# Side-chain changes in a minibinder against GemA

The target is the regulatory protein GemA from Acetobacteraceae, or possibly one domain of it. Its modeled site is a mostly helical surface with adjoining loops, where aromatic and aliphatic side chains lie among charged ones.

Target sequence: MMADNRKGRYAKLSIARKELCLDEDAFRDRLERETGKRSMRQMSIAELDKVLDGFKKDGFRPARRPAVSSRPEVRKVFALWKELAPALRSGGTRESLRAFVKRMVGVDDPNFLSGSQAGVVIEALKAWEKRIHE

Starting binder, 74 residues: SDEEDGVDESELAPEVQAAYLALLRYLRNSPRLRRYVRDVRRLVRMMFEVSGGDARALLQLVRGFAEILRSIFQ

The predicted pose of the binder on its target:
């Protein structure tokens, strides 16, 4: 029996709702769009996982720090951060990138960057990468 | 060349302008950081355009640059 069954999935979805700042109607509309159901209690495990995957694509951060986003602008941010890693005190960790992004544009994780915000971050990182190689 | 890579400083809210000018002065007076003056001016201009001149966003950017540059290049 899996100890991380339905209850664990409910907890992750509740956290995702709070972190993405969704009110109840927006959350239920999202559930309905993804699964055809407005309540988590009506969903199968597979449907719960589908909704969780959708929130991860929107930048939800579970308790563990997730893998790199599928969005190309966010991938570019991670790639440039890795290029800077030898010059960074932090060694180019995800946590240090989060701190950088938060300080630069006020966003808690690179996955939450808008396209415009990602552009600002990318250009900042490119400028630093260029200076390192001079 | 484009001699105004940066934002028109008079368009910045007073608290942003004070922080921005202090950052530029710090960079100009630091031999290891002086080369970043143009880059910082350009990035503040980009954020000004993206944010529509939002004082909170700009102040956060300027203060974030100061902190990160001190942390990375000390």
């Amino acid at each position: 029996m899996m100890a991380d069954n339905r209850k664990g999935r409910y907890a992750k979805l509740s956290i995702a709702r709070k972190e993405l700042c969704l009110d109840e109607d927006a959350f239920r509309d999202r559930l309905e769009r993804e699964t055809g159901k407005r309540s988590m209690r009506q969903m199968s495990i597979a449907e719960l996982d589908k909704v969780l995957d959708g929130f991860k694509k929107d930048g939800f951060r579970p308790a563990r720090r997730p893998a790199v986003s599928s969005r190309p602008e966010v991938r570019k941010v991670f790639a440039l951060w890795k290029e800077l890693a030898p010059a960074l005190r932090s060694g180019g960790t995800r946590e240090s990138l989060r701190a950088f992004v938060k300080r630069m544009v006020g966003v808690d994780d690179p996955n939450f960057l808008s396209g415009s915000q990602a552009g600002v971050v990318i250009e900042a990182l490119k400028a630093w990468e260029k200076r390192i190689h001079e | 060349s484009d001699e105004e890579d940066g934002v028109d400083e008079s368009e910045l809210a007073p608290e942003v302008q004070a922080a921005y000018l202090a950052l530029l002065r710090y960079l100009r007076n630091s031999p290891r950081l002086r080369r970043y003056v143009r880059d910082v001016r350009r990035l503040v201009r980009m954020m000004f355009e993206v944010s529509g001149g939002d004082a909170r966003a700009l102040l956060q950017l300027v203060r974030g640059f100061a902190e990160i540059l001190r942390s990375i290049f000390q």

All structures and changes in binding are computed, with none measured. Each mutant is built on and compared with the incumbent, the best design so far. Mutations always refer to the binder, and target residues are identified as such.

## Helix 2

The first mutant, Tyr36Gln/Val50Tyr, removes one aromatic ring from helix 2 and adds another farther along. The starting design cannot be placed reliably on the target, so the original contacts are unknown. In the prediction, the pair appears to impair binding. The mutant's placement is also uncertain, leaving no contacts to explain the loss.

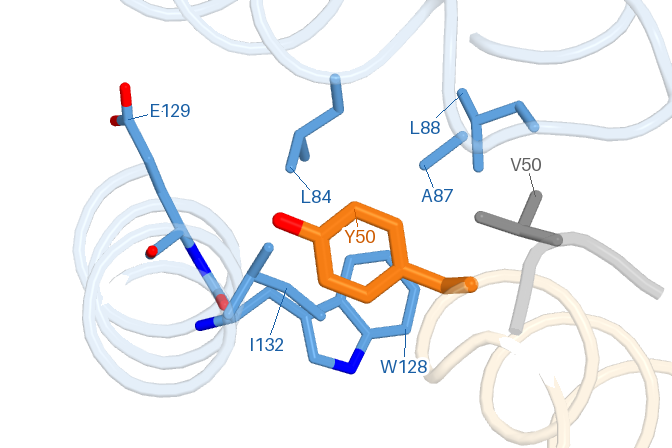
Val50Tyr is shown with the old binder laid onto the new pose, the old side chain gray, the new one orange and target residues, including Leu88, Trp128 and Ile132, blue. Here and below, any dashes link polar atoms that lie close in one sampled model; only those that persist from model to model count as bonds in the text.

Arg35Lys/Arg42Met exchanges one helix 2 arginine for another cation and a second for a nonpolar residue. When modeled, it leaves binding essentially unaffected. There is still no dependable pose, and the starting design remains the incumbent.

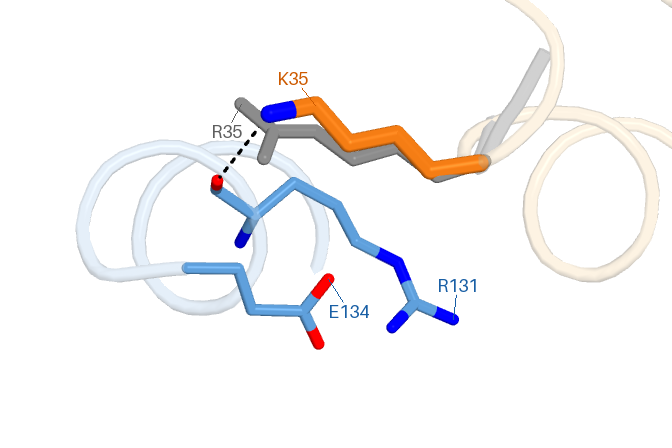
Arg35Lys is shown with target Arg131 and Glu134.

Met46Asn replaces a long, flexible side chain on the same helix with a short amide. It renders the binder less sticky toward the target in the computation. Asparagine's low helix propensity may contribute, but neither design offers a trustworthy interface to inspect.

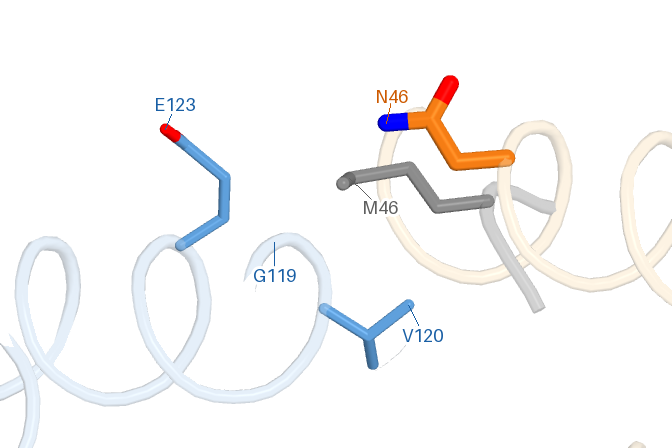
Met46Asn is shown with target Gly119, Val120 and Glu123.

## Helix 3 and the neighboring target loop

Phe65Leu/Ile68Thr reduces the size of two hydrophobic residues in helix 3, neither of which has assignable contacts. The pair pushes predicted binding sharply upward and is carried forward. A defined pose emerges, in which Leu65 rests against target Met104 and Trp128, and Thr68 against target Phe100 and Trp128. Smaller side chains may let the helix settle onto these bulky groups, although the share due to each mutation is unknown.

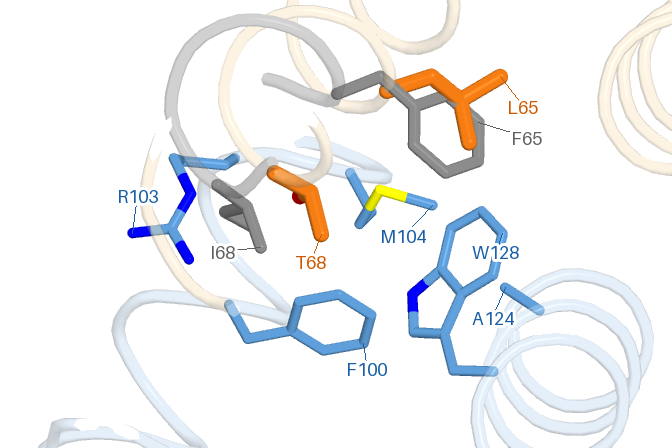
Phe65Leu/Ile68Thr is shown with target Phe100, Met104 and Trp128.

Ile72Glu introduces a charge late in helix 3, where isoleucine lies against target Trp81 and Leu88 and shares a main-chain hydrogen bond with target Arg89. With this mutation, the modeled complex seems more tightly bound, and the mutant becomes the incumbent. Glu72 keeps that bond and the contact with target Leu88, while adding hydrogen bonds to the backbone of target Arg89 and Ser90 and to the serine's side chain. A carboxylate suits the amide and hydroxyl donors of a loop. These bonds probably outweigh the packing lost between position 72 and target Trp81, Thr68 and target Trp128, and Gln74 and target Arg89.

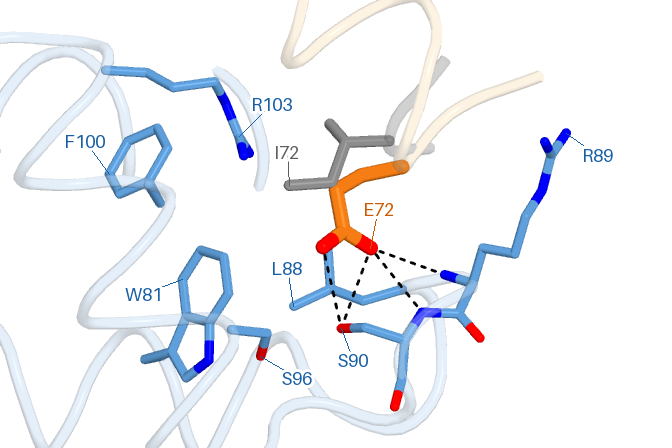
Ile72Glu is shown with target Trp81, Leu88, Arg89 and Ser90.

## The arginines of helix 2

Arg42Asn removes a cation that forms a salt bridge with target Glu123. It appears to have no appreciable effect on predicted binding and is not retained. Asn42 makes no persistent contact, while binder Phe73 gains one with target Ile132. The salt bridge may be worth little, as is common when water competes for both charges.

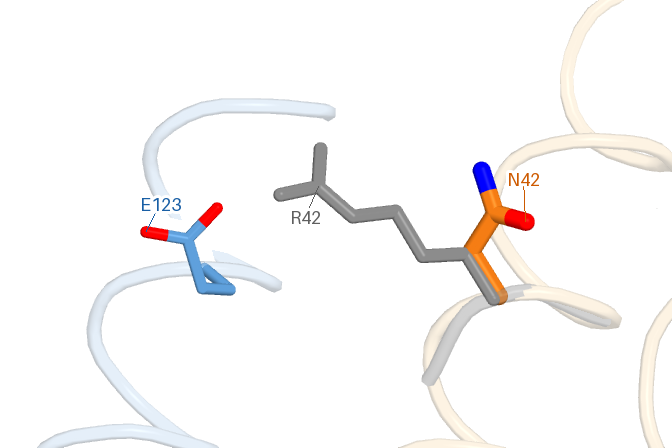
Arg42Asn is shown with target Glu123.

Arg35Lys, now alone, alters a residue that lies against target Arg131 and hydrogen bonds to it through the binder backbone. Modeling suggests that binding is about unchanged, so the incumbent stands. Lys35 preserves the packing without the hydrogen bond, which implies that either long side chain serves here.

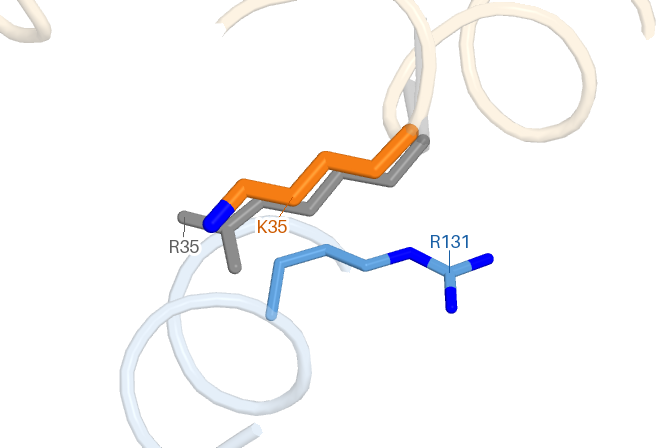
Arg35Lys is shown with target Arg131.

## The loop contact and the helical faces

Leu43Tyr/Glu72Arg enlarges a helix 2 residue that touches target Glu123 and Ala124, and reverses the charge facing the target loop at Arg89 and Ser90. The pair is predicted to render the binder far less sticky, and no reliable pose remains. Tyrosine may crowd the target helix, and an arginine side chain cannot accept hydrogen bonds as glutamate does. Either or both could be responsible.

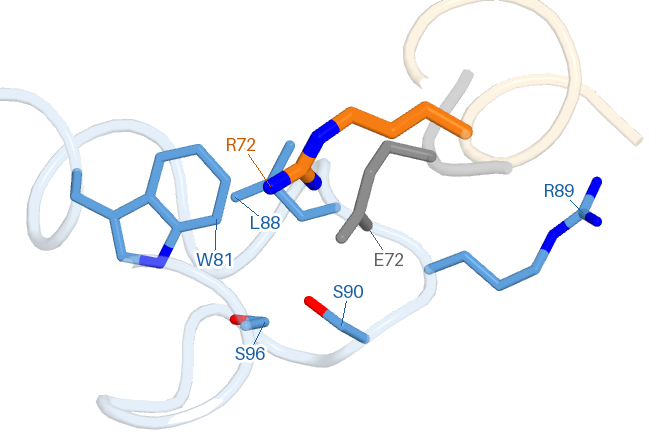
Glu72Arg is shown with target Leu88, Arg89 and Ser90, the mutant laid onto the earlier design's pose.

Gly64Asp/Glu72Asp adds a side chain in helix 3 where glycine only grazes target Arg103 and Met104, and shortens the acid bonded to the target loop. This pushes computed binding steeply downward, and the binder's position becomes uncertain. Asp72 may fall short of the loop despite keeping the charge, while Asp64 may lack room. The two effects cannot be separated.

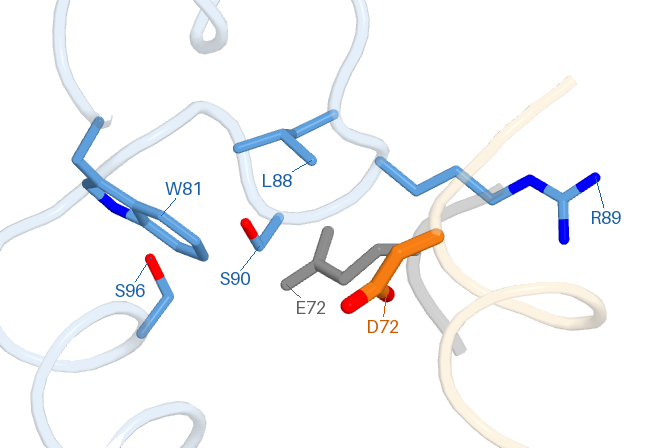
Glu72Asp is shown with target Leu88, Arg89 and Ser90.

## Around target Trp128 and Arg131

Tyr36Asn removes a helix 2 ring that leans on target Trp128 and Arg131. With this single mutation, the predicted complex seems much more loosely bound and loses its defined arrangement. A small amide probably cannot replace the broad surface that tyrosine presents to the indole ring and the long arginine side chain.

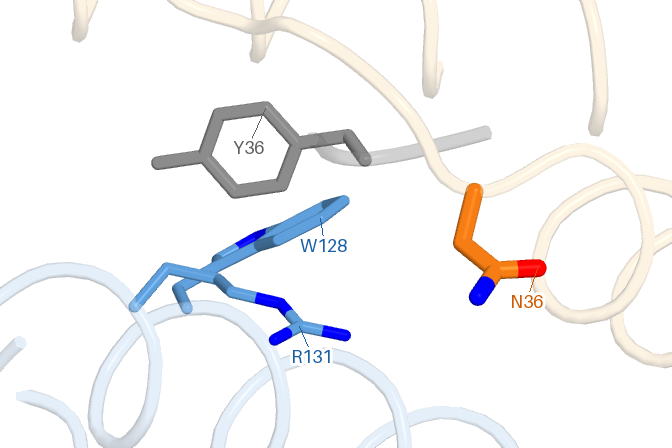
Tyr36Asn is shown with target Trp128 and Arg131, the mutant laid onto the earlier design's pose.

Asp39Tyr, one helical turn along, replaces an acid that touches target Ala127 and forms a salt bridge with target Arg131. It appears to impair modeled binding severely. Tyr39 still meets target Ala127, but the salt bridge is gone, and new contacts of Thr68 with target Trp128 and Gln74 with target Arg89 do not compensate. This charge pair seems important, although the ring's bulk may add to the penalty.

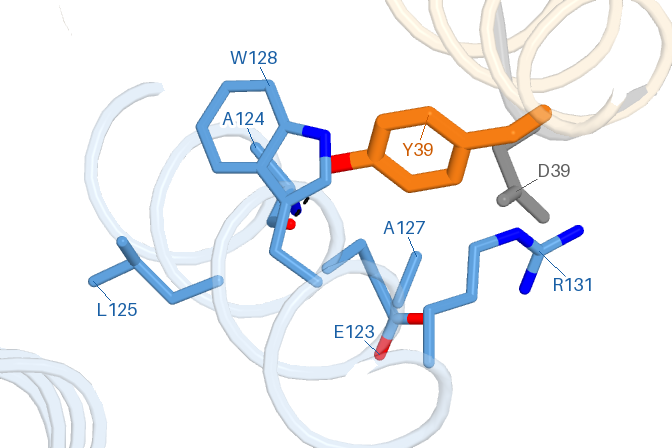
Asp39Tyr is shown with target Ala127, Trp128 and Arg131.

Leu69Tyr/Phe73Gln changes two residues that contact target Trp128, one in helix 3 and one in the following loop, where Phe73 also reaches target Leu88. When the pair is modeled, binding appears weaker. Neither new residue holds a stable contact. Binder Tyr36 and Leu65 also lose target Trp128, and Glu72 loses target Leu88, although Thr68 regains the tryptophan. Added polarity plausibly unsettles this hydrophobic cluster, but neither mutation can be singled out.

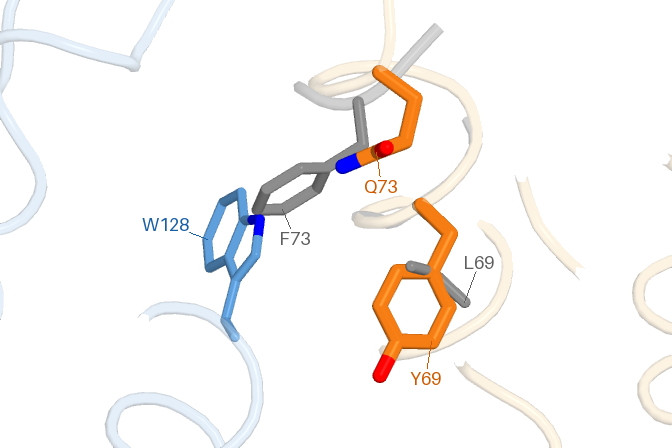
Leu69Tyr/Phe73Gln is shown with target Trp128, the old binder laid onto the new pose.

## Around target Arg103 and Glu123

Gly64His/Glu72Leu places a ring where glycine skims target Arg103 and Met104, and makes the loop-binding glutamate nonpolar. The resulting binder is expected to be far less sticky toward the target, and it cannot be positioned with confidence. Leucine offers no side-chain hydrogen bonds, and histidine may be too large for the gap, so both are possible causes.

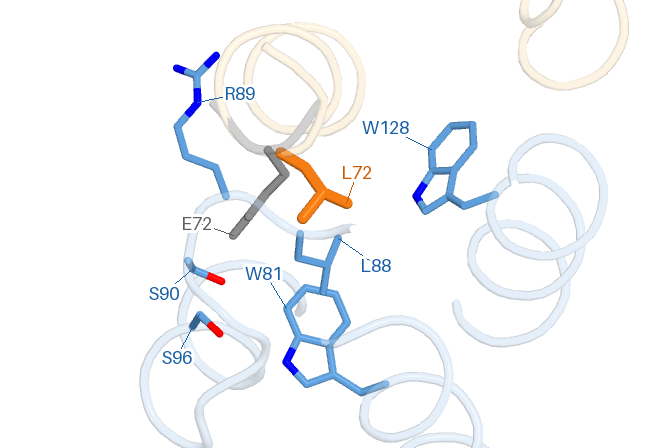
Glu72Leu is shown with target Trp81, Leu88, Arg89 and Ser90, the mutant laid onto the earlier design's pose.

Arg42Lys/Gln60Glu alters the salt-bridge partner of target Glu123 along with a helix 3 glutamine, which touches target Val105 and hydrogen bonds to the backbone of target Lys102 and Arg103. Together they drive predicted binding far downward. Lys42 keeps the salt bridge, whereas Glu60 merely brushes the target from Arg103 to Gly106. Glutamine can donate hydrogen bonds to backbone carbonyls and glutamate cannot, which offers a likely explanation, though Gln60Glu is not tested alone.

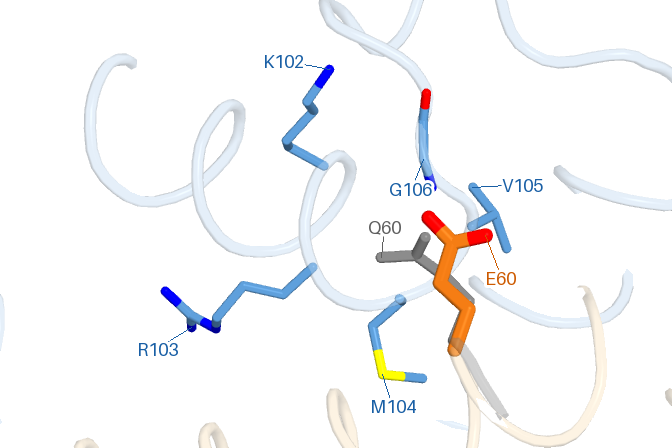
Gln60Glu is shown with target Lys102, Arg103, Met104, Val105 and Gly106.

Leu43Met/Thr68Asn replaces the leucine against target Glu123 and Ala124 and the threonine against target Phe100. With these mutations, the computed complex seems much more loosely bound. Met43 now meets target Ala124 and Trp128. Asn68 contacts target Phe100 and Arg103, hydrogen bonding to the backbone of the first and the side chain of the second, and Glu72 gains target Trp81. These contacts do not explain the loss, and they show that added hydrogen bonds need not mean a better design.

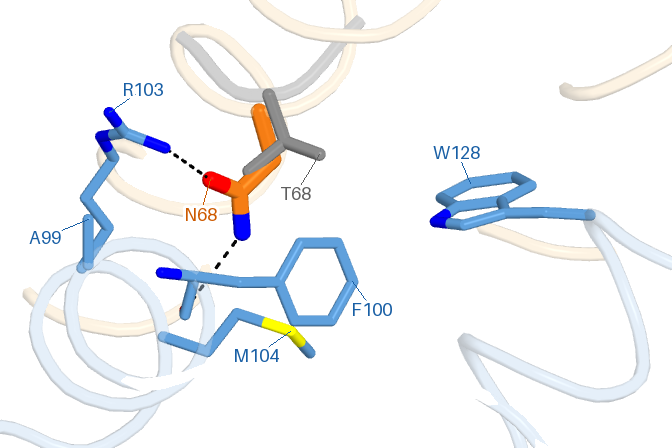
Thr68Asn is shown with target Phe100, Arg103 and Trp128.

Gln60Phe/Phe73Tyr removes the amide bonded to the backbone of target Lys102 and Arg103, and adds a hydroxyl to the ring against target Leu88 and Trp128. The pair appears to impair predicted binding greatly, leaving no credible pose. Lost hydrogen bonds at position 60 or a polar group in nonpolar surroundings at position 73 could each contribute.

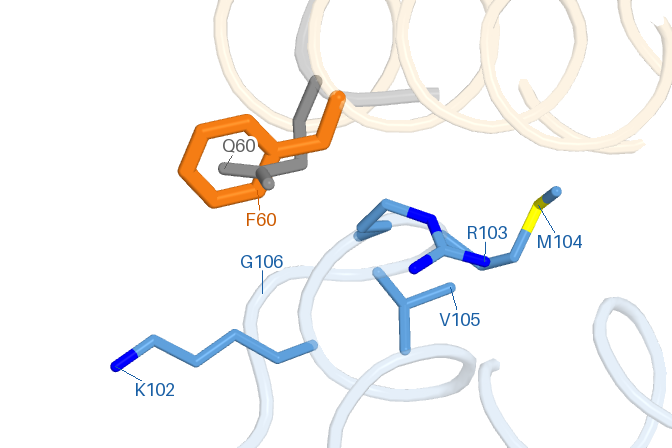
Gln60Phe is shown with target Lys102, Arg103 and Val105.

Met46Arg/Leu69Phe changes a helix 2 methionine lying across target Gly119, Val120 and Glu123, and the helix 3 leucine against target Trp128. In the model, it appears to enhance binding, and both mutations are kept. Arg46 still covers target Gly119 and Val120 and now forms a salt bridge with target Glu123, while Phe69 maintains contact with target Trp128. Binder Leu43 gains target Val120 and Thr68 regains target Trp128, though Gln60 loses its bond to the backbone of target Arg103. Arginine plausibly combines methionine's reach with a complementary charge, and phenylalanine supplies a ring without tyrosine's hydroxyl, but their separate contributions are unresolved.

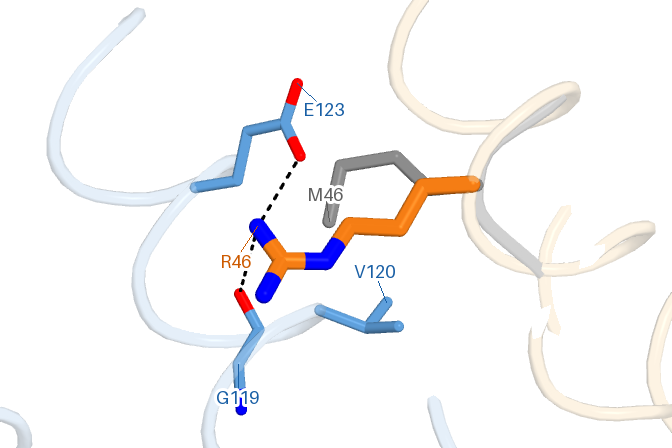
Met46Arg is shown with target Gly119, Val120 and Glu123.

## The whole interface

The best design overall carries Met46Arg/Phe65Leu/Ile68Thr/Leu69Phe/Ile72Glu. It has a confidently modeled interface and is predicted to bind far better than the start.

Final sequence: SDEEDGVDESELAPEVQAAYLALLRYLRNSPRLRRYVRDVRRLVRRMFEVSGGDARALLQLVRGLAETFRSEFQ

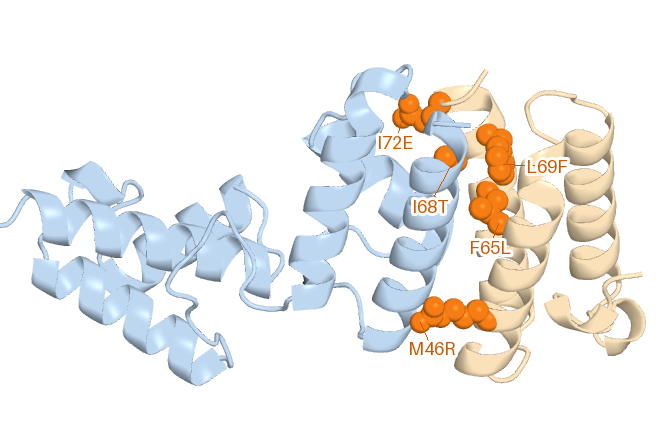
The final complex is shown with the target pale blue, the binder pale orange and the side chains that differ from the start as orange spheres.

The predictions favor a binder that surrounds target Trp128 with largely nonpolar surface: aromatic rings at positions 36, 69 and 73, together with the more compact Leu65 and Thr68, which also meet target Met104 and Phe100, respectively. Along helix 2, they favor an acid at 39 for target Arg131, leucine at 43, and a long side chain at 46, where arginine can pair with target Glu123. Along helix 3, they favor side chains matched to the target backbone, with glutamine as a donor at 60 and glutamate as an acceptor at 72. Single mutations support Tyr36, Asp39 and Glu72 most directly, while the other preferences rest mainly on paired changes. Positions 35 and 42 tolerate some variation.

The predictions argue against short amides at 36 or 46 and against trading the acid at 39 for a ring. On the less certain evidence of pairs, they also discourage replacing Gly64, Leu43 or Gln60, putting asparagine at 68, adding polar groups at 69 or 73, and shortening, neutralizing or reversing the charge-bearing side chain at 72.